# Mutating an antibody Fv against an ArsR family regulator

The target is an ArsR family transcriptional regulator from Mycobacterium asiaticum.

Target sequence (residues cited without a prefix): MGGVTAGYSERGWTFLTNHGHVLLCVSSSAPMTARELSLRIGITERSVQAILADLTDEGYLIKSKDGRRNVYTLNPQGKLRHPLEAGHTVGELIEALS

Starting Fv (heavy chain H: and light chain L:, each numbered sequentially): VH: EVQLVQSGAEVKKPGESLKISCQAFGYDVTVAFIEWIRQMPGQGLEWIGLIYLYDSQINYNENFKGQATLSADKSSSTAYLQWSSLKASDTAMYFCARIGAGGPPIFAFDYWGQGTMVTVSS VL: DVVMTQTPLSLPVTPGEPASISCTSGQSLVDDDGDTYLHWYLQKPGQSPKLLIYKVSNRFSGVPDRFSGSGSGTDFTLKISRVEAEDVGVYFCSQAVEYPITFGQGTKLEIK

The two are predicted to dock like this:
Amino acid sequence: MGGVTAGYSERGWTFLTNHGHVLLCVSSSAPMTARELSLRIGITERSVQAILADLTDEGYLIKSKDGRRNVYTLNPQGKLRHPLEAGHTVGELIEALS
Amino acid sequence: EVQLVQSGAEVKKPGESLKISCQAFGYDVTVAFIEWIRQMPGQGLEWIGLIYLYDSQINYNENFKGQATLSADKSSSTAYLQWSSLKASDTAMYFCARIGAGGPPIFAFDYWGQGTMVTVSS
Amino acid sequence: DVVMTQTPLSLPVTPGEPASISCTSGQSLVDDDGDTYLHWYLQKPGQSPKLLIYKVSNRFSGVPDRFSGSGSGTDFTLKISRVEAEDVGVYFCSQAVEYPITFGQGTKLEIK
């Protein structure tokens, strides 16, 4: 149940995984650090780091620097992975939710 | 094959401006930045700044702000370095290089352009 | 800015002998992810620099296994187990933990 807000967690499940929640957070504002994502999604920073590594390694996120901090931004051209999502990009997914 | 192709050598006079190009081939530009590095004769390497070709996001080395201007043409996958009011001390080899920022983010200059020699003399 | 210091600045070597180059940084090169962004480049005469070793110890594609990197934190070493004539050039270490990206002064390796 990572990434839920307190009020909505009463349902016990969400449509998006925490990978999807990281993508949403990153797309909605200026570049975010792992610490900022941890606070916003409500999961540990270690879990955020693992998700960031997954998404960045696959090209959905782009790593950059702000001073000594790593910050991450969305690559909207990243193609969705599951066969049911075929032909669509992460940019299209995020646009639908915004 | 990954390739960065730079515009040709230039001879300039003090006070003139410079615009050099770096065209990217053979890779997904959305997962990398184009970086500019200067090497004065017989000297080491100085990082000038970077640009993301996809959206023209830029980071400058503060030492070159006000002198260097980075820009991009996304449709041709080309980055540009402009330099205003050249001085003799700006005589250098100017390189572009890419840095992988995703898929995966090794964050090293893995491919370099051939360099553009710029000579500034009266 | 993170200062990168290389020693020696000039390195004459007899062919077939080992060589070692030291790089030290003014600050830790470990980022928030726990990775160490210390890289080595070789600039052969008349050429652009080329990536040799990334993230301390990983050889880039096509780099011979006689090249190795090691170190941690602020102290790093590039070693060549048996120097060949084609290894001549200037070796640079670099950090990519923070902007501006910075380089060591370079070590000129030459055959004596």

Every structure and binding outcome here comes from prediction, and none has been measured.

## Trial 1: L:D32Y

Scoring L:D32Y suggests far poorer binding than the starting design, our first reference. The CDR-L1 aspartate only grazes the target's R68, R69 and N70, and the mutant cannot be placed on the target with confidence. A negative charge near two arginines may help even without close contact, or tyrosine may be too bulky. We keep the aspartate.

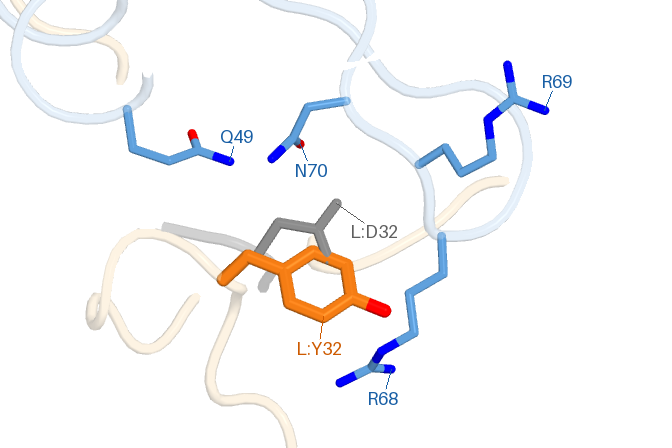
L:D32Y near target Q49, R68, R69 and N70, with the old side chain gray, the new one orange and target residues blue. Here and below, any dashes link polar atoms that lie close in one sampled model; the text follows the consensus of the predictions, so the two can differ.

## Trial 2: H:I99F

Carrying H:I99F, the binder is predicted to attach more firmly, and it becomes the reference. Neither residue at this CDR-H3 position makes steady contact with the target. Elsewhere, hydrogen bonds from L:D33 to Q49 and from L:Y99 to S64 disappear, so the contacts do not explain the gain. The ring may support the loop from within.

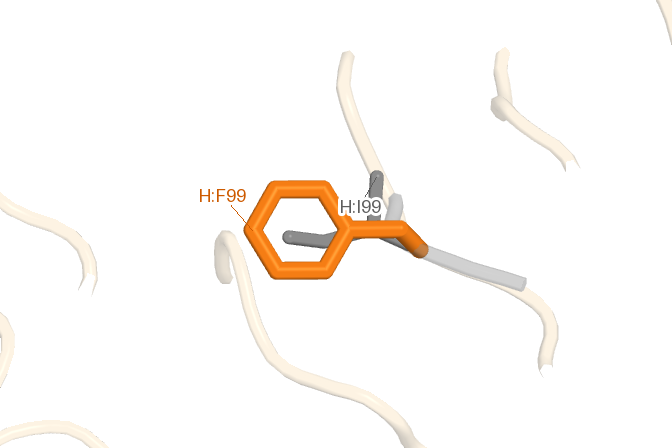
H:I99F, with no target residue close enough to draw.

## Trial 3: H:Y52Q

After H:Y52Q, the modelled binder holds on far more loosely than the reference does. The CDR-H2 tyrosine merely brushes I62 and N75, whereas glutamine packs against I62, and H:F107 loses its packing against S64. Closer contact at the mutated position need not improve the whole interface, and tyrosine stays.

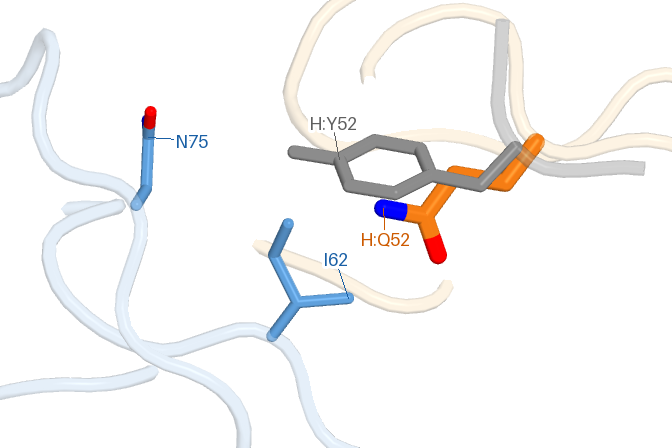
H:Y52Q beside target I62 and N75.

## Trial 4: H:G102E

Following H:G102E, the binder is expected to bind far less tightly, so the reference stands. This CDR-H3 glycine lies lightly against T56 and L61, and the mutant has no reliable pose. Glycine fits tight spaces and unusual backbone angles, either of which could exclude a long, charged glutamate.

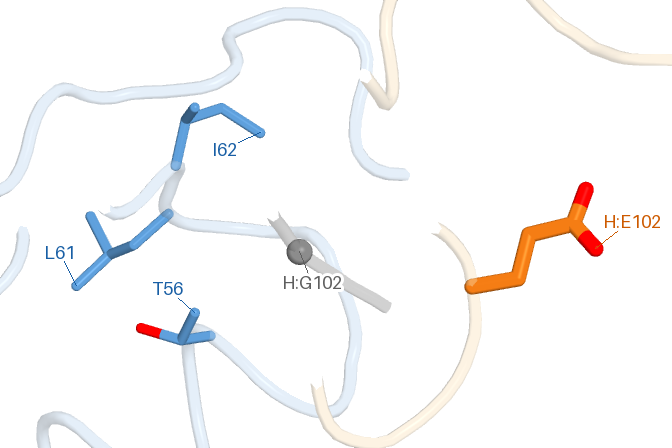
H:G102E laid onto the earlier design's pose, with target T56, L61 and I62.

## Trial 5: H:F33S + H:Y54R + H:P105A + L:A96S

Scoring H:F33S + H:Y54R + H:P105A + L:A96S suggests much poorer binding, and the set is dropped. In the reference, H:F33 packs against I62 and S64, H:Y54 against P76 and Q77, and H:P105 against T56, D57 and K63, while L:A96 just reaches K65. The mutant's placement is uncertain. Removing two aromatic rings and a proline plausibly strips away packing surface, but no single mutation can be blamed.

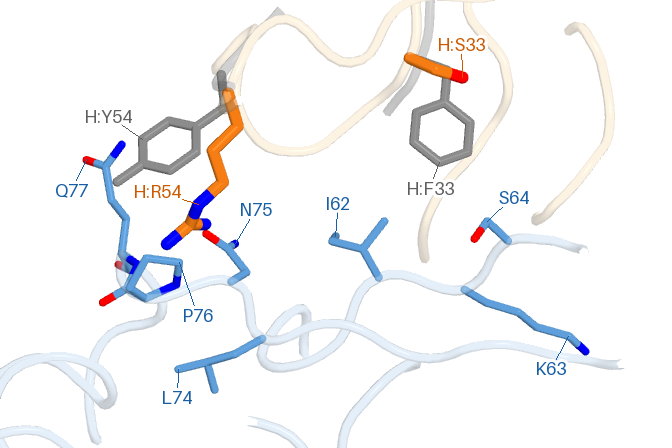
H:Y54R and H:F33S laid onto the earlier pose, with target I62, K63, S64 and L74 through Q77.

## Trial 6: H:Y52I

Carrying H:Y52I, the binder is predicted to attach far less firmly. Isoleucine loses even the faint contacts of tyrosine with I62 and N75. Since polar and aliphatic replacements both fare badly, the tyrosine's shape probably matters, perhaps as a brace for neighboring loops. We retain it.

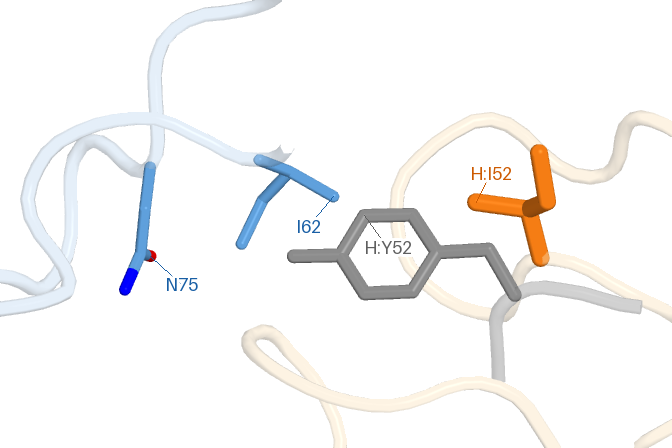
H:Y52I beside target I62 and N75.

## Trial 7: H:V31F + H:P104V + L:S28D + L:Y99R

After H:V31F + H:P104V + L:S28D + L:Y99R, the predicted hold is far looser, and none is kept. In the reference, H:V31 rests against I62, H:P104 against D57 and L:Y99 against K65, and L:S28 has a backbone hydrogen bond with R68. No dependable pose emerges for the mutant. Arginine could repel K65 and phenylalanine could crowd I62, but this trial cannot separate such effects.

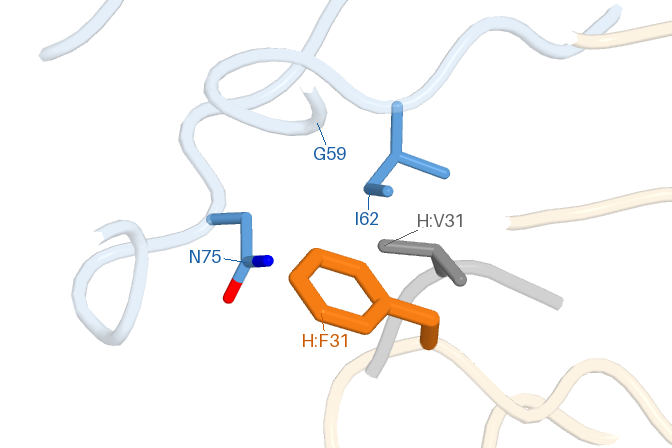
H:V31F laid onto the earlier pose, with target G59, I62 and N75.

## Trial 8: H:G103A

Following H:G103A, binding is expected to be far weaker, so glycine stays. Its backbone hydrogen-bonds to the backbone of T56, and the alanine mutant cannot be confidently positioned. Alanine adds only a methyl group, which suggests that this part of CDR-H3 either lacks room or needs a conformation that favors glycine.

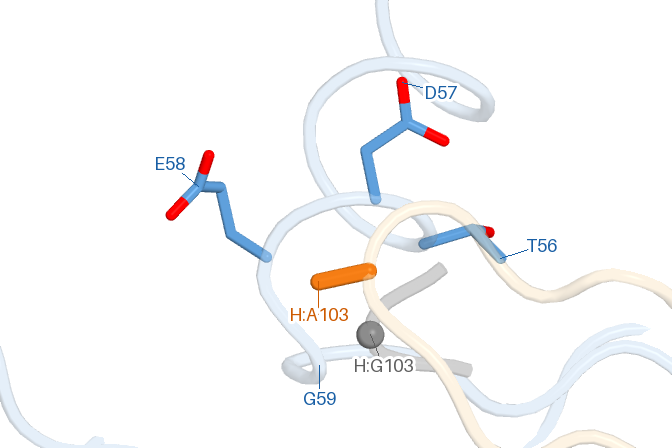
H:G103A beside target T56, D57, E58 and G59.

## Trial 9: H:P105D + L:D32S + L:D33E + L:V97L

Scoring H:P105D + L:D32S + L:D33E + L:V97L points to far poorer binding, leaving the reference unchanged. Before mutation, H:P105 packs against T56, D57 and K63, and L:D32 skims Q49 and N70. L:D33 forms a salt bridge with K63 and a hydrogen bond with Y72, while L:V97 has a backbone hydrogen bond with K65 and lies against R68.

The mutant's pose is too uncertain to read. An aspartate beside D57 could be repelled, and the longer glutamate could misalign the salt bridge, though neither is tested alone.

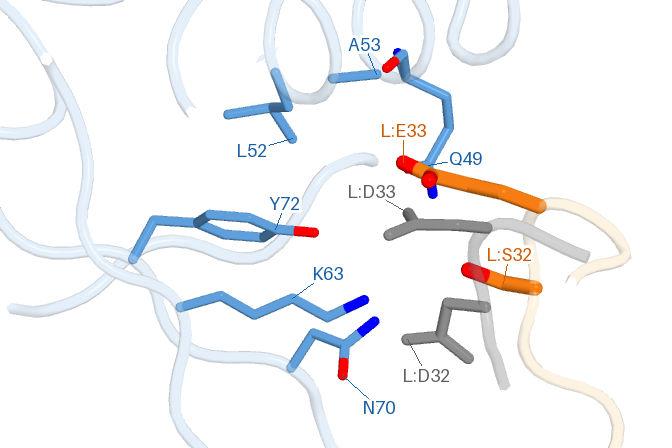
L:D33E and L:D32S laid onto the earlier pose, with target Q49, L52, A53, K63, N70 and Y72.

## Trial 10: L:Y37F

Carrying L:Y37F, the binder is predicted to attach less firmly. This CDR-L1 tyrosine hydrogen-bonds to K63, whereas phenylalanine only brushes K63 and K65. The two differ by just a hydroxyl, so the lost bond is the likely cause. We keep tyrosine.

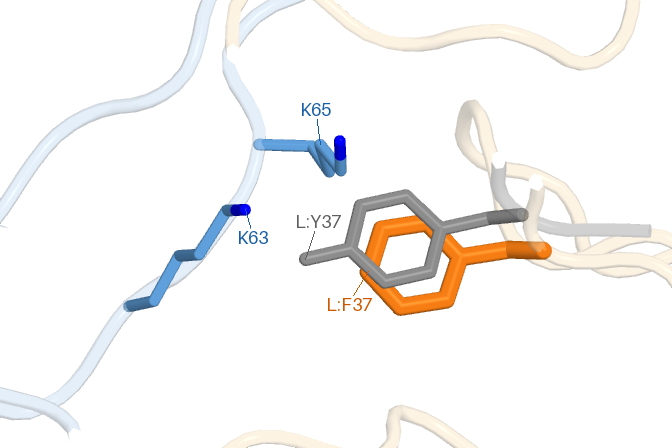
L:Y37F beside target K63 and K65.

## Trial 11: L:V97W

After L:V97W, the computed hold is much looser than that of the reference, and valine stays. This CDR-L3 residue makes a backbone hydrogen bond with K65 and packs against R68. With tryptophan there is no trustworthy pose, possibly because its bulk keeps the backbone from approaching K65.

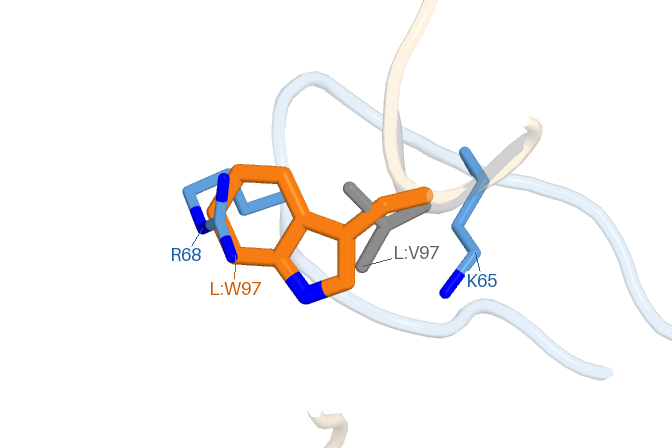
L:V97W laid onto the earlier pose, with target K65 and R68.

## Trial 12: L:Y99V

Following L:Y99V, the binder is expected to bind more tightly, and the mutation joins H:I99F in the reference. Tyrosine at this CDR-L3 position packs against K65. Valine packs along K65, D66 and G67 and adds a hydrogen bond between its backbone and that of G67. In addition, H:N59 gains a hydrogen bond to the K65 backbone, and L:E98 now rests against G67. The smaller side chain may help the loop settle against this stretch of the target.

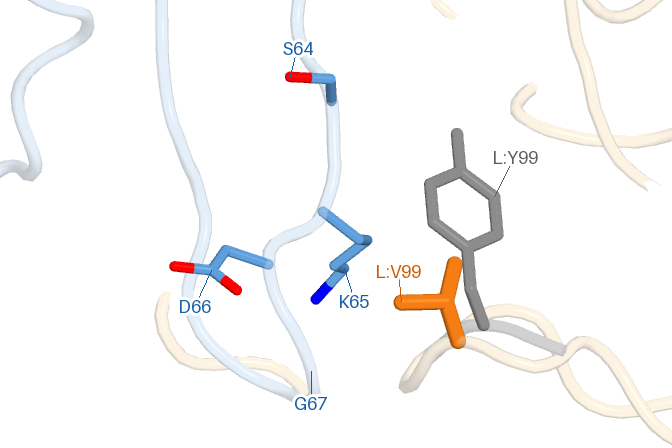
L:Y99V beside target S64, K65, D66 and G67.

## Trial 13: H:P104Y + H:F109L + L:Q27H + L:V99Y

Scoring H:P104Y + H:F109L + L:Q27H + L:V99Y suggests better binding, and this design becomes the reference. Where H:P104 only packs against D57, H:Y104 lies against both D57 and E58, hydrogen-bonds to E58 and forms a backbone-to-backbone hydrogen bond with D57. Unlike proline, tyrosine has a backbone NH and a hydroxyl, donors that suit this acidic end of a helix.

Neither H:F109 nor H:L109 steadily contacts the target, and L:H27 gives up the glutamine's glancing contact with R68. The restored L:Y99 packs against S64 and K65 and keeps the backbone bond with G67, so that bond does not require valine.

Elsewhere, H:F33 gains packing against K63 and L:E98 a salt bridge with R68. Lost are the H:N59 bond to K65, the H:F107 packing against K65 and a backbone hydrogen bond between L:D32 and Q49. H:P104Y is a tempting explanation, but the gain can only be assigned to the set.

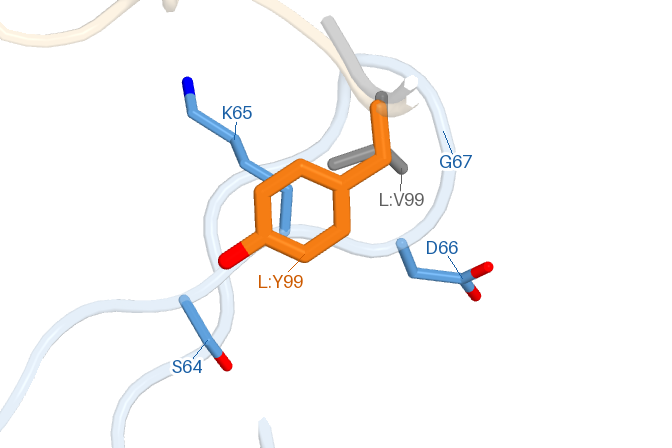
L:V99Y beside target S64, K65, D66 and G67.

## Trial 14: L:Y37R

Carrying L:Y37R, the binder is predicted to attach less firmly, so tyrosine remains. It hydrogen-bonds to K63 and packs against it, whereas arginine brings a positive charge close to both K63 and K65. H:F33 also loses its packing against K63. H:Q57 gains a hydrogen bond to T73, and L:D32 gains a salt bridge with K63 and a hydrogen bond to N70, but these apparently do not offset the repulsion and lost contacts.

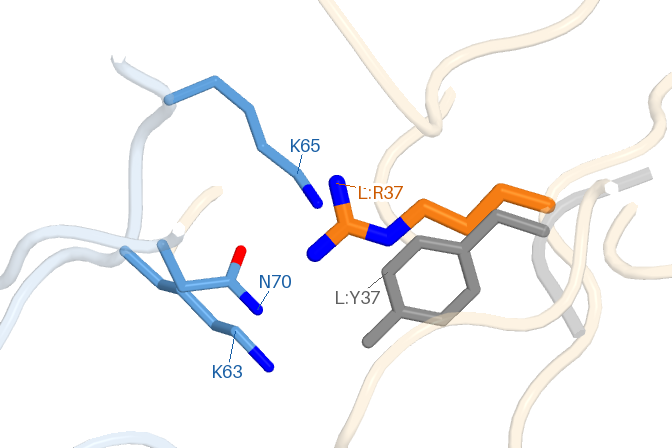
L:Y37R beside target K63, K65 and N70.

## Trial 15: H:F107L

After H:F107L, the modelled binder holds on far more loosely than the reference does. Both residues pack against K63 from CDR-H3, so the contacts leave the loss unexplained. The flat ring may fill space or support the loop in a way leucine cannot. We retain phenylalanine.

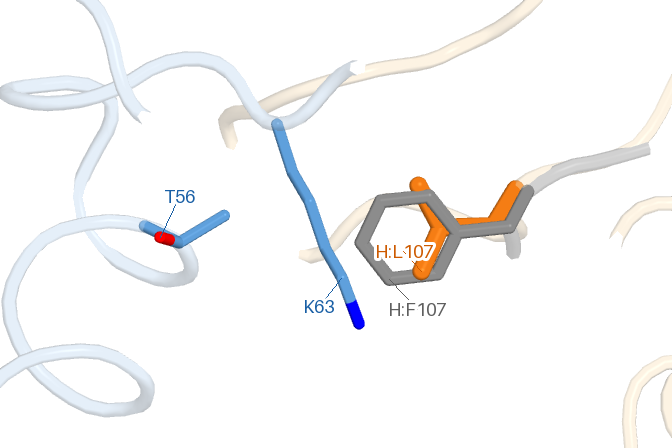
H:F107L beside target T56 and K63.

## Trial 16: L:D33Y

Following L:D33Y, the binder is expected to bind much less tightly, and the mutation is dropped. The CDR-L1 aspartate forms a salt bridge with K63, while the mutant cannot be reliably placed. Tyrosine removes the charge and adds bulk, and either could be responsible.

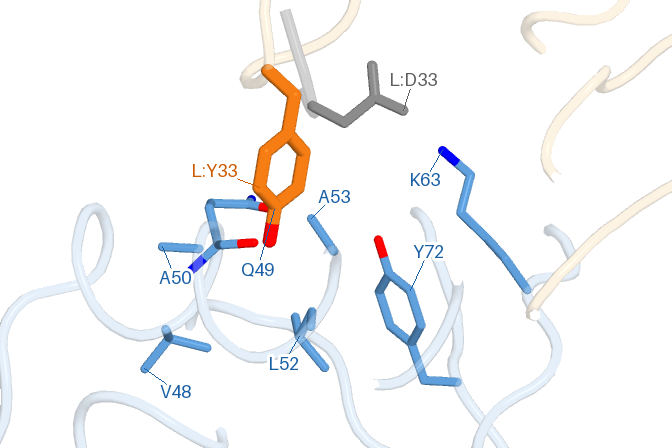
L:D33Y laid onto the earlier pose, with target residues including Q49, K63 and Y72.

## Trial 17: H:F33W + H:Q57T + H:A101Y + H:G103R

Scoring H:F33W + H:Q57T + H:A101Y + H:G103R suggests far poorer binding, so the reference stands. There, H:F33 covers I62, K63 and S64, and H:Q57 grazes S64 and T73. H:A101 and H:G103 make backbone-to-backbone hydrogen bonds with K63 and T56, respectively. The mutant yields no convincing pose. Crowding where the backbones meet would agree with H:G103A, although the individual effects are unresolved.

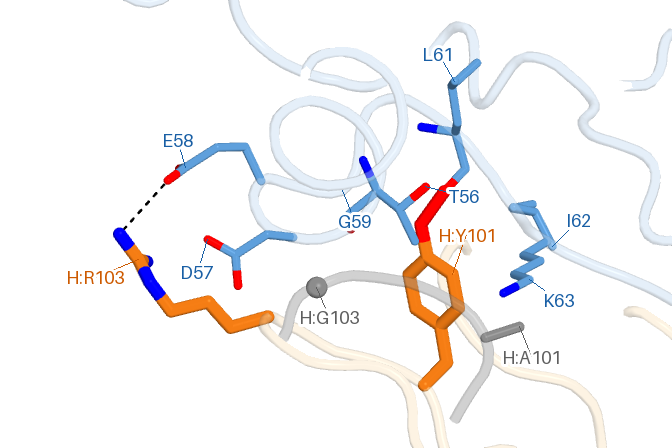
H:A101Y and H:G103R beside target T56 through G59, L61, I62 and K63.

## Trial 18: H:N59T + L:S28A + L:L29Y + L:Y99W

Carrying H:N59T + L:S28A + L:L29Y + L:Y99W, the binder is predicted to attach far less firmly, and the set is discarded. In the reference, H:N59 and L:L29 lightly touch K65 and R68, respectively, and L:S28 has a backbone hydrogen bond with R68. L:Y99 packs against S64 and K65 and bonds to the G67 backbone. The mutant's position is uncertain. The larger rings might distort the light-chain loops, but no mutation is isolated.

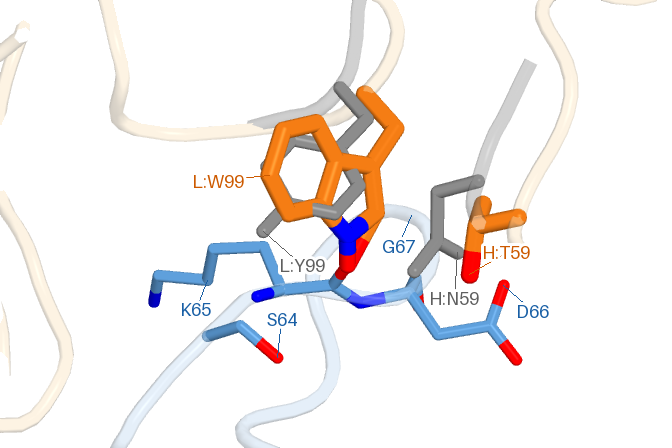
L:Y99W and H:N59T beside target S64, K65, D66 and G67.

## The final design: H:I99F + H:P104Y + H:F109L + L:Q27H

The best design is the reference from trial 13, in which L:Y99 is back to its starting identity. It is predicted to bind far better than the starting Fv, and its interface is modelled with moderate confidence.

Final sequence: VH: EVQLVQSGAEVKKPGESLKISCQAFGYDVTVAFIEWIRQMPGQGLEWIGLIYLYDSQINYNENFKGQATLSADKSSSTAYLQWSSLKASDTAMYFCARFGAGGYPIFALDYWGQGTMVTVSS VL: DVVMTQTPLSLPVTPGEPASISCTSGHSLVDDDGDTYLHWYLQKPGQSPKLLIYKVSNRFSGVPDRFSGSGSGTDFTLKISRVEAEDVGVYFCSQAVEYPITFGQGTKLEIK

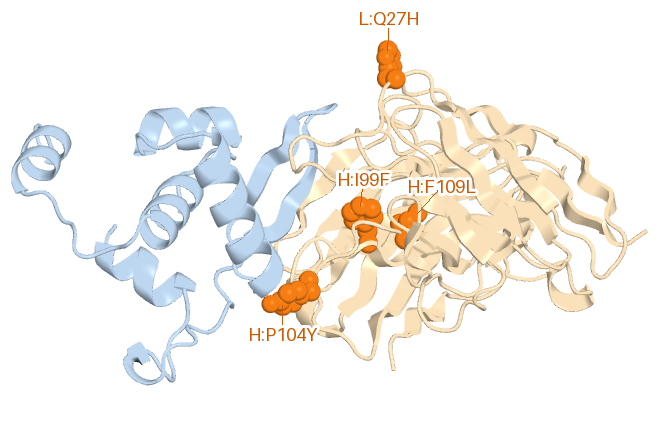
The final complex, with the target pale blue, the binder pale orange and side chains that differ from the start as orange spheres.

## What this target wants from a binder

Around the target's basic K63, K65 and R68, the predictions favor acidic and hydrogen-bonding partners. L:D31, L:D33 and L:E98 supply salt bridges, L:D32 adds negative charge nearby, and L:Y37 offers its hydroxyl to K63. Avoid removing that hydroxyl, putting a positive charge in its place, or trading L:D32 or L:D33 for tyrosine.

Along the I62 to K65 strand and the loop at P76 and Q77, the favored design packs with aromatic rings: H:F33, H:Y52, H:Y54 and H:F107. Single mutations support this at H:Y52 and H:F107, while the other two are changed only in groups. Favored designs carry either tyrosine or valine at L:99, but tryptophan in place of L:V97 is disfavored.

Where CDR-H3 meets the target's backbone, the predictions favor small residues: H:G102, H:G103 and, less certainly, H:A101. Next to them, H:Y104 offers packing and hydrogen bonds to D57 and E58, though its benefit is not isolated. Behind the interface, they prefer phenylalanine to isoleucine at H:99, so positions without steady target contact also deserve attention.